Designing an antibody Fv against ferredoxin

Target, ferredoxin: MTKYKVTYDRDGCISAAACVAVNAKWWVLDAADGRANLLNAEKNPETGLFEVIIGEGELAAMKAAAEVCPVLIIHIYNAETGEQVF

Starting Fv, with heavy (HC) and light (LC) chains each numbered sequentially: VH: QVQLVQSGAEVKKPGSSVKVSCKASGGTEGILGVGWVRQAPGQGLEWVGSVFLLAGKANYARKFQGRVTITADKSSNIAYMELTSLRFEDTAVYYCARLYRNKERRKKRAGVLAMDVWGQGTTVTVSS VL: QSALTQPPSASGSPGQSVTISCTGTYNDILKDSPVSWYQQHAGKVPKLMIFEDSERPSGVPDRFSGSKSGNTASLTVSGLQAEDEADYYCSSLPLKTLVWVFGGGTKLTVL

Computed backbone of the complex, before any changes:
Amino acid sequence: MTKYKVTYDRDGCISAAACVAVNAKWWVLDAADGRANLLNAEKNPETGLFEVIIGEGELAAMKAAAEVCPVLIIHIYNAETGEQVF
Amino acid sequence: QVQLVQSGAEVKKPGSSVKVSCKASGGTEGILGVGWVRQAPGQGLEWVGSVFLLAGKANYARKFQGRVTITADKSSNIAYMELTSLRFEDTAVYYCARLYRNKERRKKRAGVLAMDVWGQGTTVTVSS
Amino acid sequence: QSALTQPPSASGSPGQSVTISCTGTYNDILKDSPVSWYQQHAGKVPKLMIFEDSERPSGVPDRFSGSKSGNTASLTVSGLQAEDEADYYCSSLPLKTLVWVFGGGTKLTVL
């Protein structure tokens, strides 16, 4: 079963809430600063990006969230090959 | 192809409200949101706020917080900006503009928004 | 006060080049935030000339160019023509504040 890595540059979020609107399972707005949080993600200290691993059953909904982001700060990779799939 | 057509000029008294409309026509592809920019006579461009269409999420310049409401009706392709408690200093031309991004940047670390299509402007005059 | 500073005026003769600067007033505003430039002829609506610091929309002549170094963006108009006489505004969305800002504008005169 293929796994995917989602990366999210929280510092680039502009509070458009598009990702939350299409994928509330994985995305929520932070009450303090209005930026989106990627649920269950951990910040990679070397890149500053938030990262989470998802199963292939979650891929379509996560792609939808990434596509609607106005500033395109959500990216998705095959976790095994490193190939960028979004 | 996309055109933004705004409602006509308004003359208002201090303390009243104005609601300006901005209708998109000629196709709505690539419209992520609508920004509102005003220009007082002889002055520069000033940001008022925006609405992102998918979530209906509005963001306002701090100066207008509490007096402005920016909304969109996706079924009619019309965005609105309502400004309340009008003052003489609110006399300006109010522009709407399409917030747009280049899709070619989706594999980049961050995308960029620009205001590439502008409405014709709506003159609001606050006069006693 | 505007968060972006532009000279209030600039001038050049036909065929010359003119550069208009746009500098953030604090916190290295432009360092990580892309800059757009808008042209506005008297009595007309603004027109996008440059976005993403240096990209031209379709239909904008290549004699308009943009650049950015650190906290200063520049618009250069080469081969200056009479029709370039207009007001020019820089703009950005600083990620620290999430509020769009415009420079005060530069009136470009073609002598």
């Amino acid at each position: 079963m293929t796994k995917y890595k989602v990366t999210y540059d929280r510092d680039g979020c502009i509070s458009a809430a598009a990702c939350v609107a299409v994928n509330a399972k994985w995305w929520v707005l932070d009450a303090a600063d209005g930026r989106a949080n990627l649920l269950n993600a951990e910040k990679n200290p070397e890149t500053g990006l938030f990262e989470v691993i998802i199963g292939e059953g979650e891929l379509a909904a996560m792609k939808a969230a990434a596509e609607v982001c106005p500033v395109l700060i959500i990216h998705i990779y095959n976790a095994e090959t490193g190939e960028q799939v979004f | 192809q996309v055109q933004l057509v705004q409602s006509g000029a308004e003359v208002k008294k201090p303390g009243s409200s104005v609601k300006v409309s901005c209708k998109a026509s000629g196709g709505t592809e690539g419209i992520l949101g609508v920004g509102w920019v005003r220009q007082a006579p002889g002055q520069g461009l000033e940001w008022v706020g925006s609405v992102f269409l998918l979530a209906g999420k509005a963001n306002y310049a701090r100066k207008f917080q509490g007096r402005v409401t920016i909304t969109a009706d996706k079924s009619s392709n019309i965005a609105y900006m309502e400004l309340t408690s009008l003052r003489f200093e609110d006399t300006a031309v109010y522009y709407c503009a399409r917030l747009y991004r280049n899709k070619e940047r989706r594999k980049k670390r961050a995308g960029v928004l620009a205001m590439d299509v502008w409405g014709q402007g709506t003159t609001v005059t606050v006069s006693s | 006060q505007s968060a972006l500073t532009q000279p209030p005026s600039a001038s050049g003769s036909p065929g010359q080049s003119v550069t208009i600067s746009c500098t953030g007033t604090y916190n290295d505003i432009l360092k990580d935030s892309p800059v757009s430039w808008y042209q506005q002829h008297a009595g007309k609506v603004p027109k996008l000339m440059i976005f993403e610091d240096s990209e031209r929309p379709s239909g904008v002549p290549d004699r308009f160019s943009g650049s950015k170094s650190g906290n200063t963006a520049s618009l250069t108009v080469s081969g200056l023509q009479a029709e370039d006489e207009a007001d020019y505004y820089c703009s950005s969305l600083p990620l620290k504040t999430l509020v769009w800002v415009f420079g005060g504008g530069t009136k470009l005169t073609v002598l």

Every structure and every change in binding described here was predicted by computer, and none was measured.

Design 1. HC p.Leu32Phe + LC p.Leu95Ala were made in the starting Fv, the first template. HC Leu32, in CDR-H1, had rested against target Pro70, while LC Leu95, in CDR-L3, had touched target Gly12 and hydrogen-bonded through its backbone to target Arg35. Predicted affinity rose, and this design became the template. Phe32 still met Pro70, and Ala95 kept the backbone bond without the Gly12 contact. An aromatic face often suits a proline ring, but either replacement could have supplied the gain.

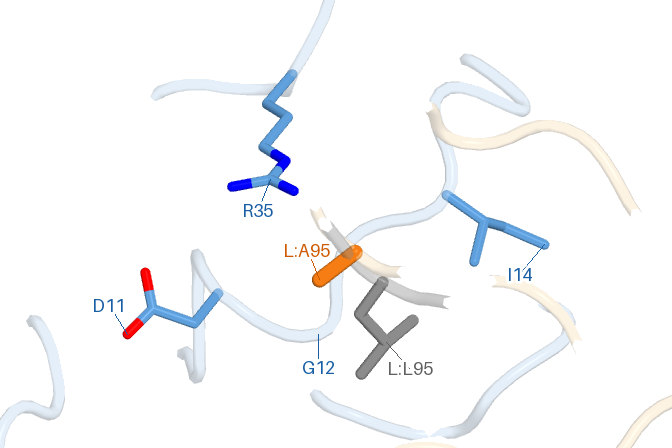
LC p.Leu95Ala near target Asp11, Gly12, Ile14 and Arg35, with the old side chain gray, the new one orange and target residues blue. Each close-up shows one of several predicted models, with close polar atoms joined by dashes; some don't hold up in repeat predictions, and the text doesn't count them.

Design 2. HC p.Lys57Leu + HC p.Gly111Ile altered CDR-H2 and CDR-H3. Lys57 had hydrogen-bonded to the backbone and side chain of target Ser15 and lain against target Ala16 and Ala17; Gly111 had shared a backbone hydrogen bond with target Val71. The design was predicted to bind far more weakly, and both replacements were dropped. No reliable pose emerged. Leucine lacks lysine's hydrogen-bonding tip, and isoleucine restricts a backbone that glycine leaves flexible, so either may have been responsible.

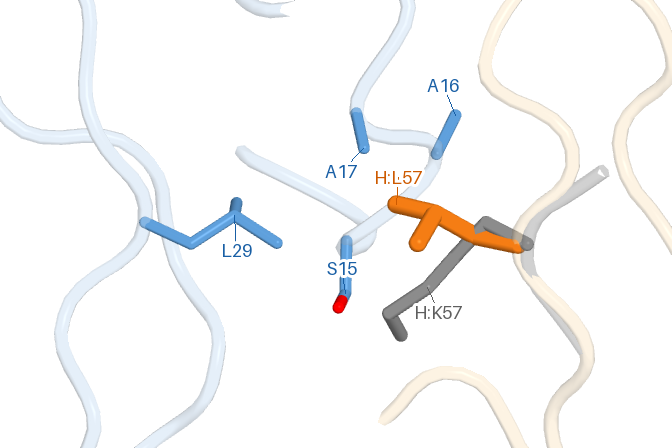
HC p.Lys57Leu laid onto the template's pose, beside target Ser15, Ala16, Ala17 and Leu29.

Design 3. HC p.Phe32Ala + LC p.Ala95Phe exchanged a large and a small side chain. Phe32 had contacted target Pro70, and Ala95 had made the backbone bond to target Arg35. Predicted affinity fell steeply, so the template stood. Ala32 only grazed Pro70, and Phe95 merely retained the backbone bond. HC Arg101 traded a hydrogen bond to the target Pro70 backbone for one to Glu67, and HC Gly111 lost target Val71. Reduced cover over Pro70, extra bulk at LC 95, or both could explain the fall.

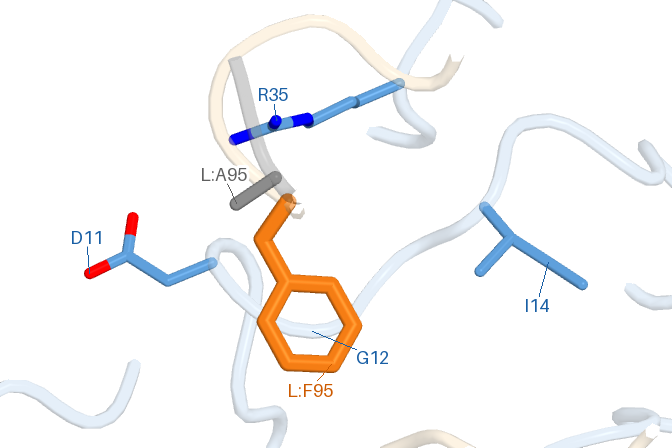
LC p.Ala95Phe near target Asp11, Gly12, Ile14 and Arg35.

Design 4. HC p.Phe52Ser replaced a CDR-H2 ring that had packed against target Ile14, Ala16 and Pro70. This was a much poorer predicted binder and was discarded. Its placement on the target was uncertain. Phenylalanine had bridged nonpolar residues from separate target loops, which a small, polar serine probably could not do.

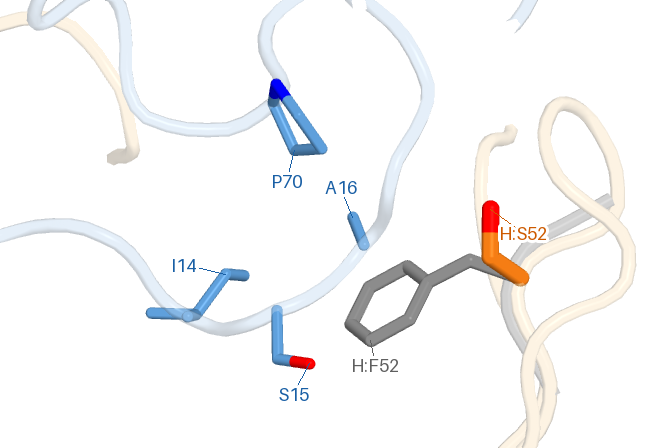
HC p.Phe52Ser superimposed on the template's pose, with target Ile14, Ser15, Ala16 and Pro70.

Design 5. LC p.Leu98Gln changed a CDR-L3 residue that had leaned on target Ile14 and Arg35. The design was predicted to bind more tightly and became the template. Gln98 kept the Ile14 contact, left Arg35 and hydrogen-bonded to the backbone of target Asp33. Elsewhere, HC Phe32 reached target Val68, while HC Asn59 and HC Arg101 gained hydrogen bonds to the backbones of target Ile14 and Glu67, respectively. Glutamine seemed to suit this boundary, its stem covering a nonpolar residue while its amide found a polar partner.

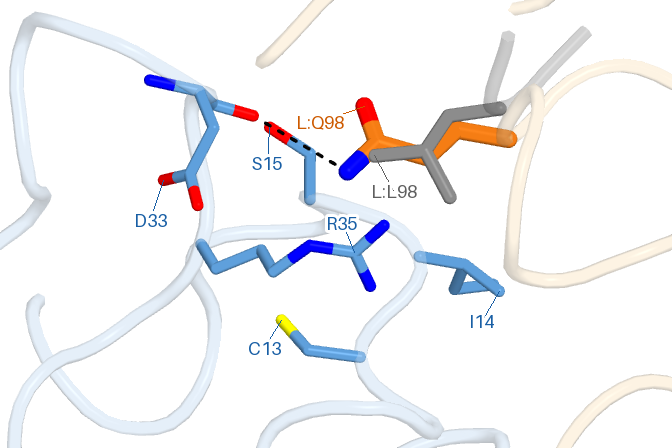
LC p.Leu98Gln among target Cys13, Ile14, Ser15, Asp33 and Arg35.

Design 6. HC p.Arg101Gln + LC p.Leu93Phe involved both CDR3 loops. Arg101 had hydrogen-bonded to the backbones of target Glu67, Cys69 and Pro70 and packed against Pro70 and Leu72; Leu93 had touched target Ile14. The pair was predicted to be very harmful and was not kept. Gln101 preserved those contacts except the Glu67 bond, and Phe93 stayed on Ile14. LC Gln98 gained hydrogen bonds to target Cys13 and Ser15, but HC Lys57 lost its bond to the Ser15 side chain and its packing on Ala16 and Ala17. Glutamine's shorter reach or a shift caused by the larger ring might account for the result.

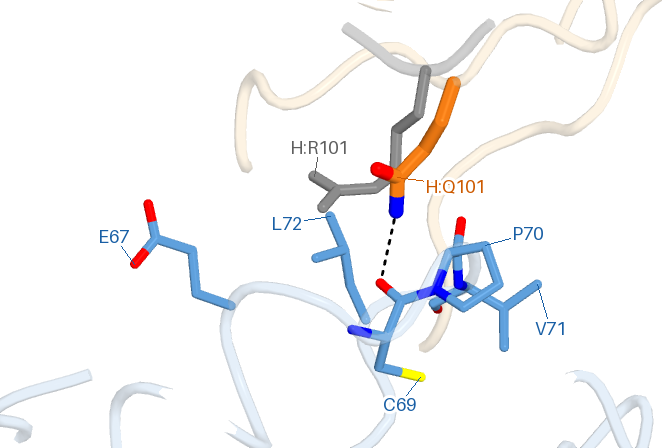
HC p.Arg101Gln beside target Glu67, Cys69, Pro70, Val71 and Leu72.

Design 7. HC p.Arg101Lys + LC p.Gln98Leu replaced the arginine bonded to the target backbone at Glu67, Cys69 and Pro70, and the glutamine that met target Ile14 and Asp33. Predicted affinity dropped sharply, leaving the template unchanged. The complex could not be modelled with confidence. Restoring Leu98 undid an earlier gain, but leucine had previously supported a defined pose, which cast suspicion on Lys101 too. Lysine retains the charge but lacks arginine's broad array of hydrogen-bond donors.

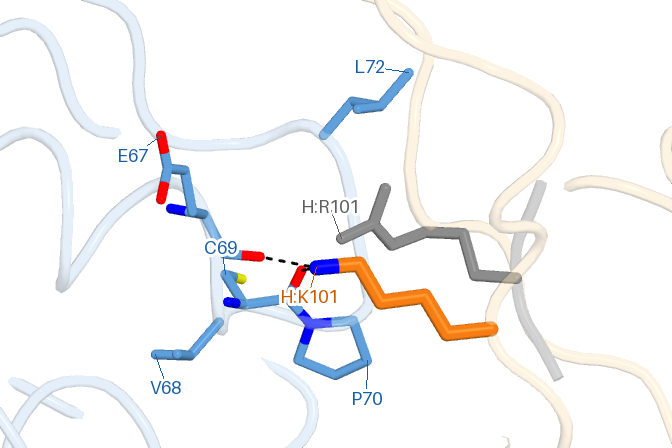
HC p.Arg101Lys with target Glu67, Val68, Cys69, Pro70 and Leu72.

Design 8. HC p.Ala55His enlarged a CDR-H2 residue that had sat against target Ala17. The design was predicted to bind much more weakly and was set aside. No dependable pose was found. Contact between alanines implies a close approach, probably leaving too little room for an imidazole ring.

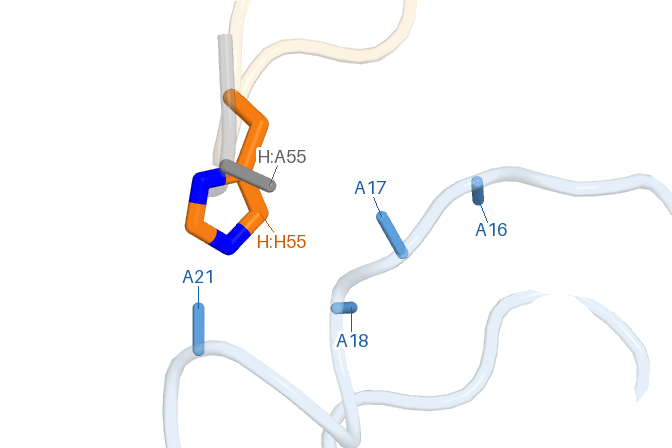
HC p.Ala55His near target Ala16, Ala17, Ala18 and Ala21.

Design 9. HC p.Phe52Val returned to the ring spanning target Ile14, Ala16 and Pro70. The replacement was predicted to be severely harmful, and Phe52 stayed. As with serine, the pose was unresolved. Since valine is nonpolar, the two results together suggested that this site needed phenylalanine's size or flat shape as well as its hydrophobicity.

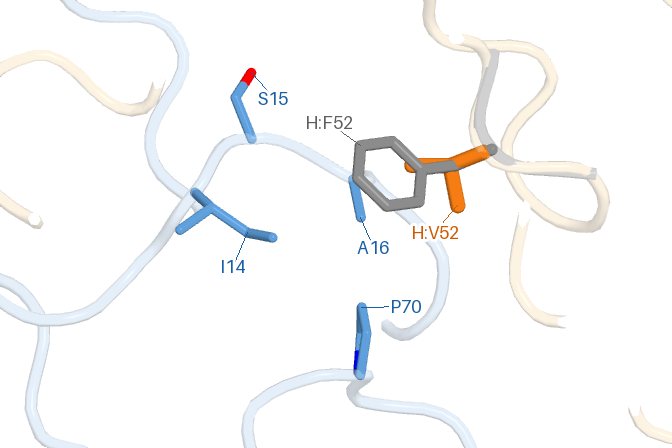
HC p.Phe52Val placed on the template's pose, with target Ile14, Ser15, Ala16 and Pro70.

Design 10. HC p.Leu54Met + HC p.Arg101Ile came next. Leu54, in CDR-H2, had nestled among the helical target residues Ala18, Val22 and Val68, while Arg101 had bonded to the target backbone around Pro70. The result was a far poorer predicted binder, and neither replacement was retained. No trustworthy pose was available. An isoleucine side chain cannot make arginine's hydrogen bonds, a plausible cause, although the more flexible methionine may also have fitted less well.

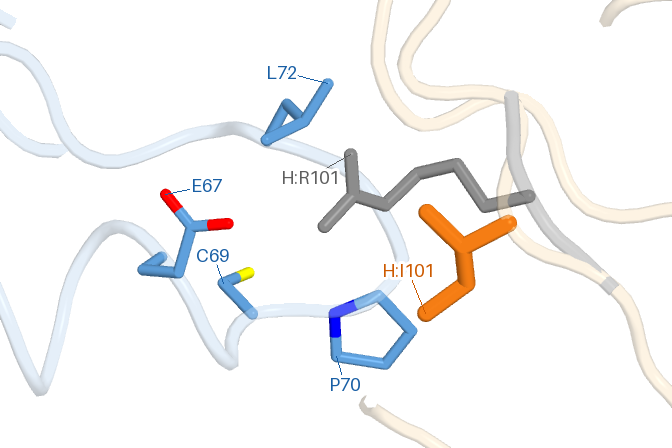
HC p.Arg101Ile overlaid on the template's pose, beside target Glu67, Cys69, Pro70 and Leu72.

Design 11. HC p.Lys57Met + LC p.Lys96Tyr removed two lysines. HC Lys57 had engaged target Ser15, Ala16 and Ala17, whereas LC Lys96, in CDR-L3, had only brushed target Arg35. Predicted affinity fell a long way, and the template remained. The binding position was unclear. Methionine mimics lysine's stem without its amine, so, like leucine earlier, it may have forfeited the Ser15 bonds. Neither Lys57 replacement was tested alone, however.

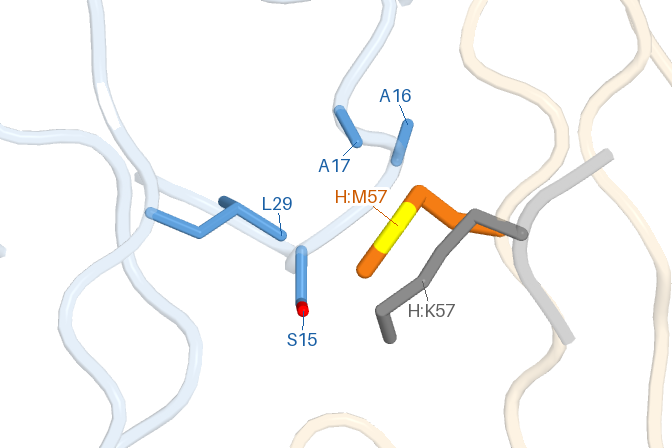
HC p.Lys57Met laid onto the template's pose, near target Ser15, Ala16, Ala17 and Leu29.

Design 12. HC p.Arg105Met + LC p.Ala95Leu altered both CDR3 loops. Arg105 had skimmed target Leu72; Ala95, in this template, had touched target Gly12 and kept its backbone bond to Arg35. This design was predicted to bind far more weakly and was dropped. The new residues made the same contacts as the old. LC Lys96 and Gln98 gained contacts with target Arg35, and Gln98 bonded to target Ser15, but HC Phe32 lost target Val68, HC Leu54 lost target Val22, and HC Lys57 lost the Ser15 side chain. Bulk at LC 95 may have tilted the Fv, though Met105 could not be excluded.

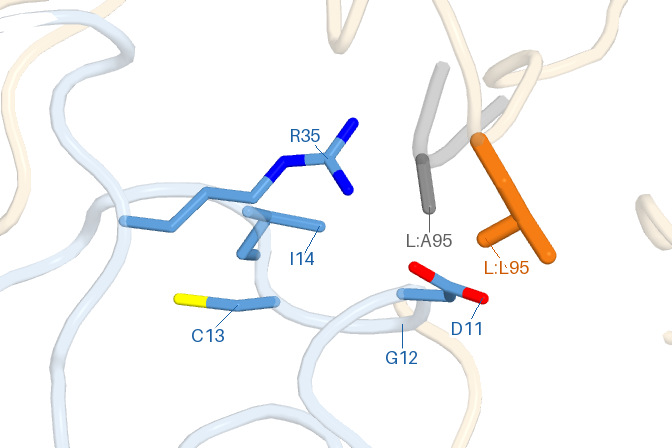
LC p.Ala95Leu beside target Asp11, Gly12, Cys13, Ile14 and Arg35.

Design 13. HC p.Arg105Leu changed only the CDR-H3 arginine that had glanced off target Leu72. Predicted affinity was essentially unchanged, and the template was retained. Leu105 did pack against Leu72, but this apparently peripheral contact added little. That tolerance made LC Leu95 the likelier cause in design 12, without proving it.

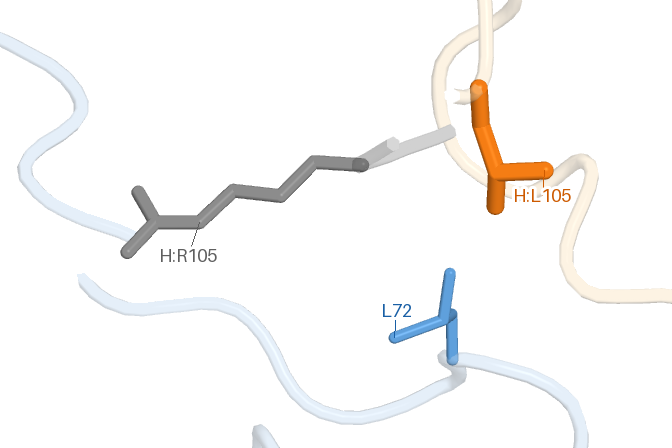
HC p.Arg105Leu next to target Leu72, with the old binder laid onto the new pose.

Design 14. HC p.Arg101Tyr + HC p.Glu104Gln both lay in CDR-H3. Arg101 had bonded to the target backbone at Glu67, Cys69 and Pro70 and touched Leu72; Glu104 had made no consistent target contact. Together they were predicted to be strongly harmful, and neither was adopted. Tyr101 bonded to Glu67 and Cys69 and packed on Pro70, but lost the Pro70 bond and the Leu72 contact. Gln104 stayed unengaged. HC Phe52 also left Pro70, and HC Arg109 lost a salt bridge to target Asp9. The rigid ring probably disturbed packing around Pro70, although an indirect effect of Gln104 remained possible.

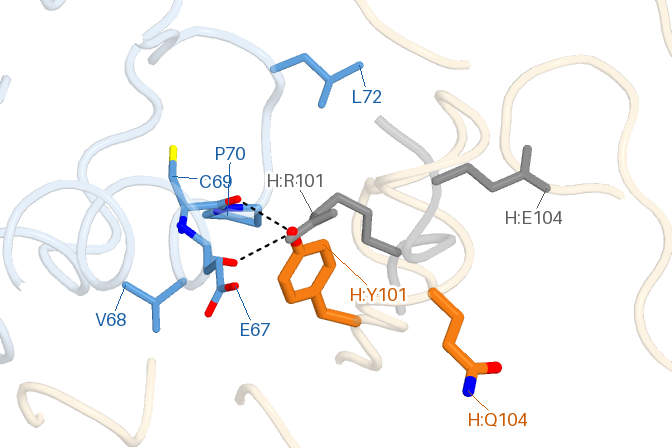
HC p.Arg101Tyr + HC p.Glu104Gln, with target Glu67, Val68, Cys69, Pro70 and Leu72.

Design 15. HC p.Arg106Thr shortened a CDR-H3 residue that had lightly touched target Leu72 and His75. The replacement was predicted to be harmless but offered no advantage, so it was not carried forward. Thr106 made no lasting contact, and HC Arg101 lost its bond to the target Cys69 backbone. Arg106 had evidently contributed little.

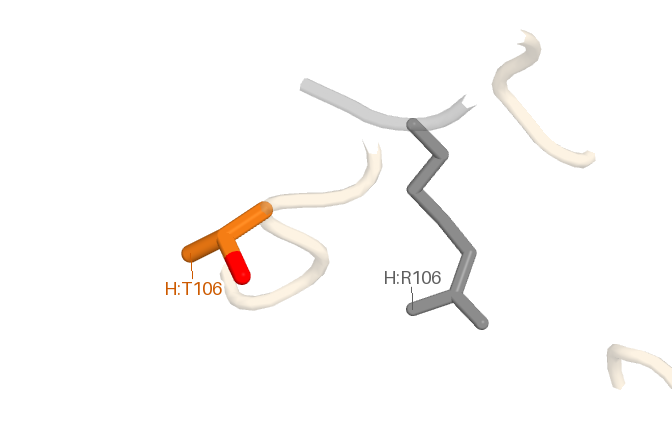
HC p.Arg106Thr with the old binder laid onto the new pose and no target residue near enough to draw.

Design 16. HC p.Arg105Val revisited the arginine at the fringe of target Leu72. Predicted affinity held about level, and the template stayed. Val105 had no regular target contact, and the salt bridge from HC Arg109 to target Asp9 disappeared. Neither that bridge nor the touch on Leu72 appeared essential.

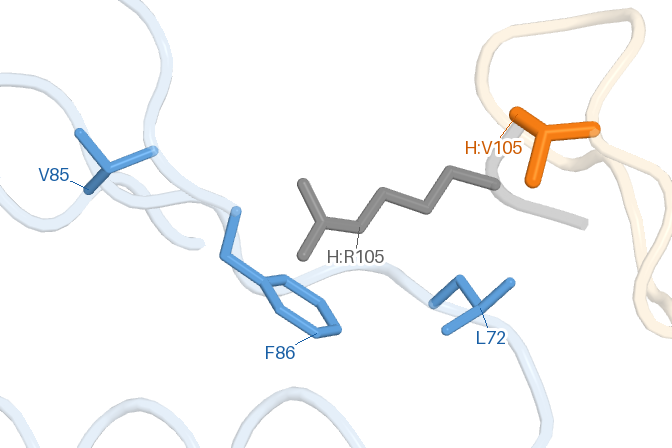
HC p.Arg105Val with target Leu72, Val85 and Phe86.

The best overall was design 5, carrying HC p.Leu32Phe + LC p.Leu95Ala + LC p.Leu98Gln. It was a far better predicted binder than the starting Fv, although its modelled interface was only moderately certain.

Final Fv: VH: QVQLVQSGAEVKKPGSSVKVSCKASGGTEGIFGVGWVRQAPGQGLEWVGSVFLLAGKANYARKFQGRVTITADKSSNIAYMELTSLRFEDTAVYYCARLYRNKERRKKRAGVLAMDVWGQGTTVTVSS VL: QSALTQPPSASGSPGQSVTISCTGTYNDILKDSPVSWYQQHAGKVPKLMIFEDSERPSGVPDRFSGSKSGNTASLTVSGLQAEDEADYYCSSLPAKTQVWVFGGGTKLTVL

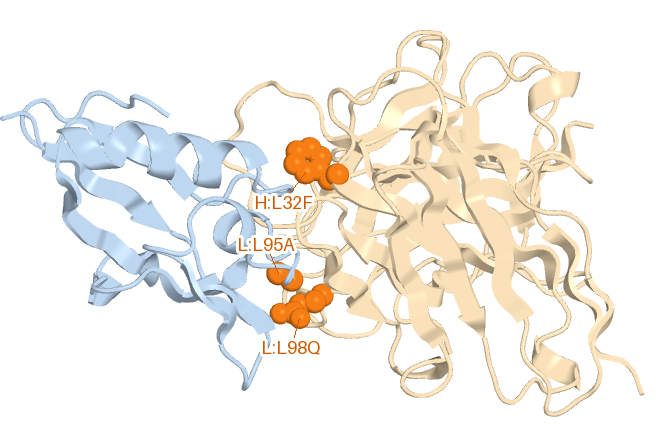
The whole final complex, with the target pale blue, the binder pale orange and side chains differing from the start as orange spheres.

The predictions favored nonpolar cover over target Ile14 and Pro70, supported by hydrogen bonds to exposed target backbone. The clearest preferences, from single replacements, were for a large ring at HC 52, a small side chain at HC 55 facing target Ala17, and glutamine over leucine at LC 98, reaching target Asp33. Paired replacements pointed less firmly to phenylalanine at HC 32, alanine at LC 95, lysine at HC 57 for target Ser15, and arginine at HC 101 for the target backbone from Glu67 to Pro70. Leucines at HC 54 and LC 93 completed the modelled packing but were never changed alone.

The predictions argued against shrinking HC Phe52, adding bulk at HC 55 or probably LC 95, and replacing HC Lys57 or Arg101, even with similar residues. HC 105 and 106 tolerated change, but added packing from HC 105 on target Leu72 brought no predicted gain.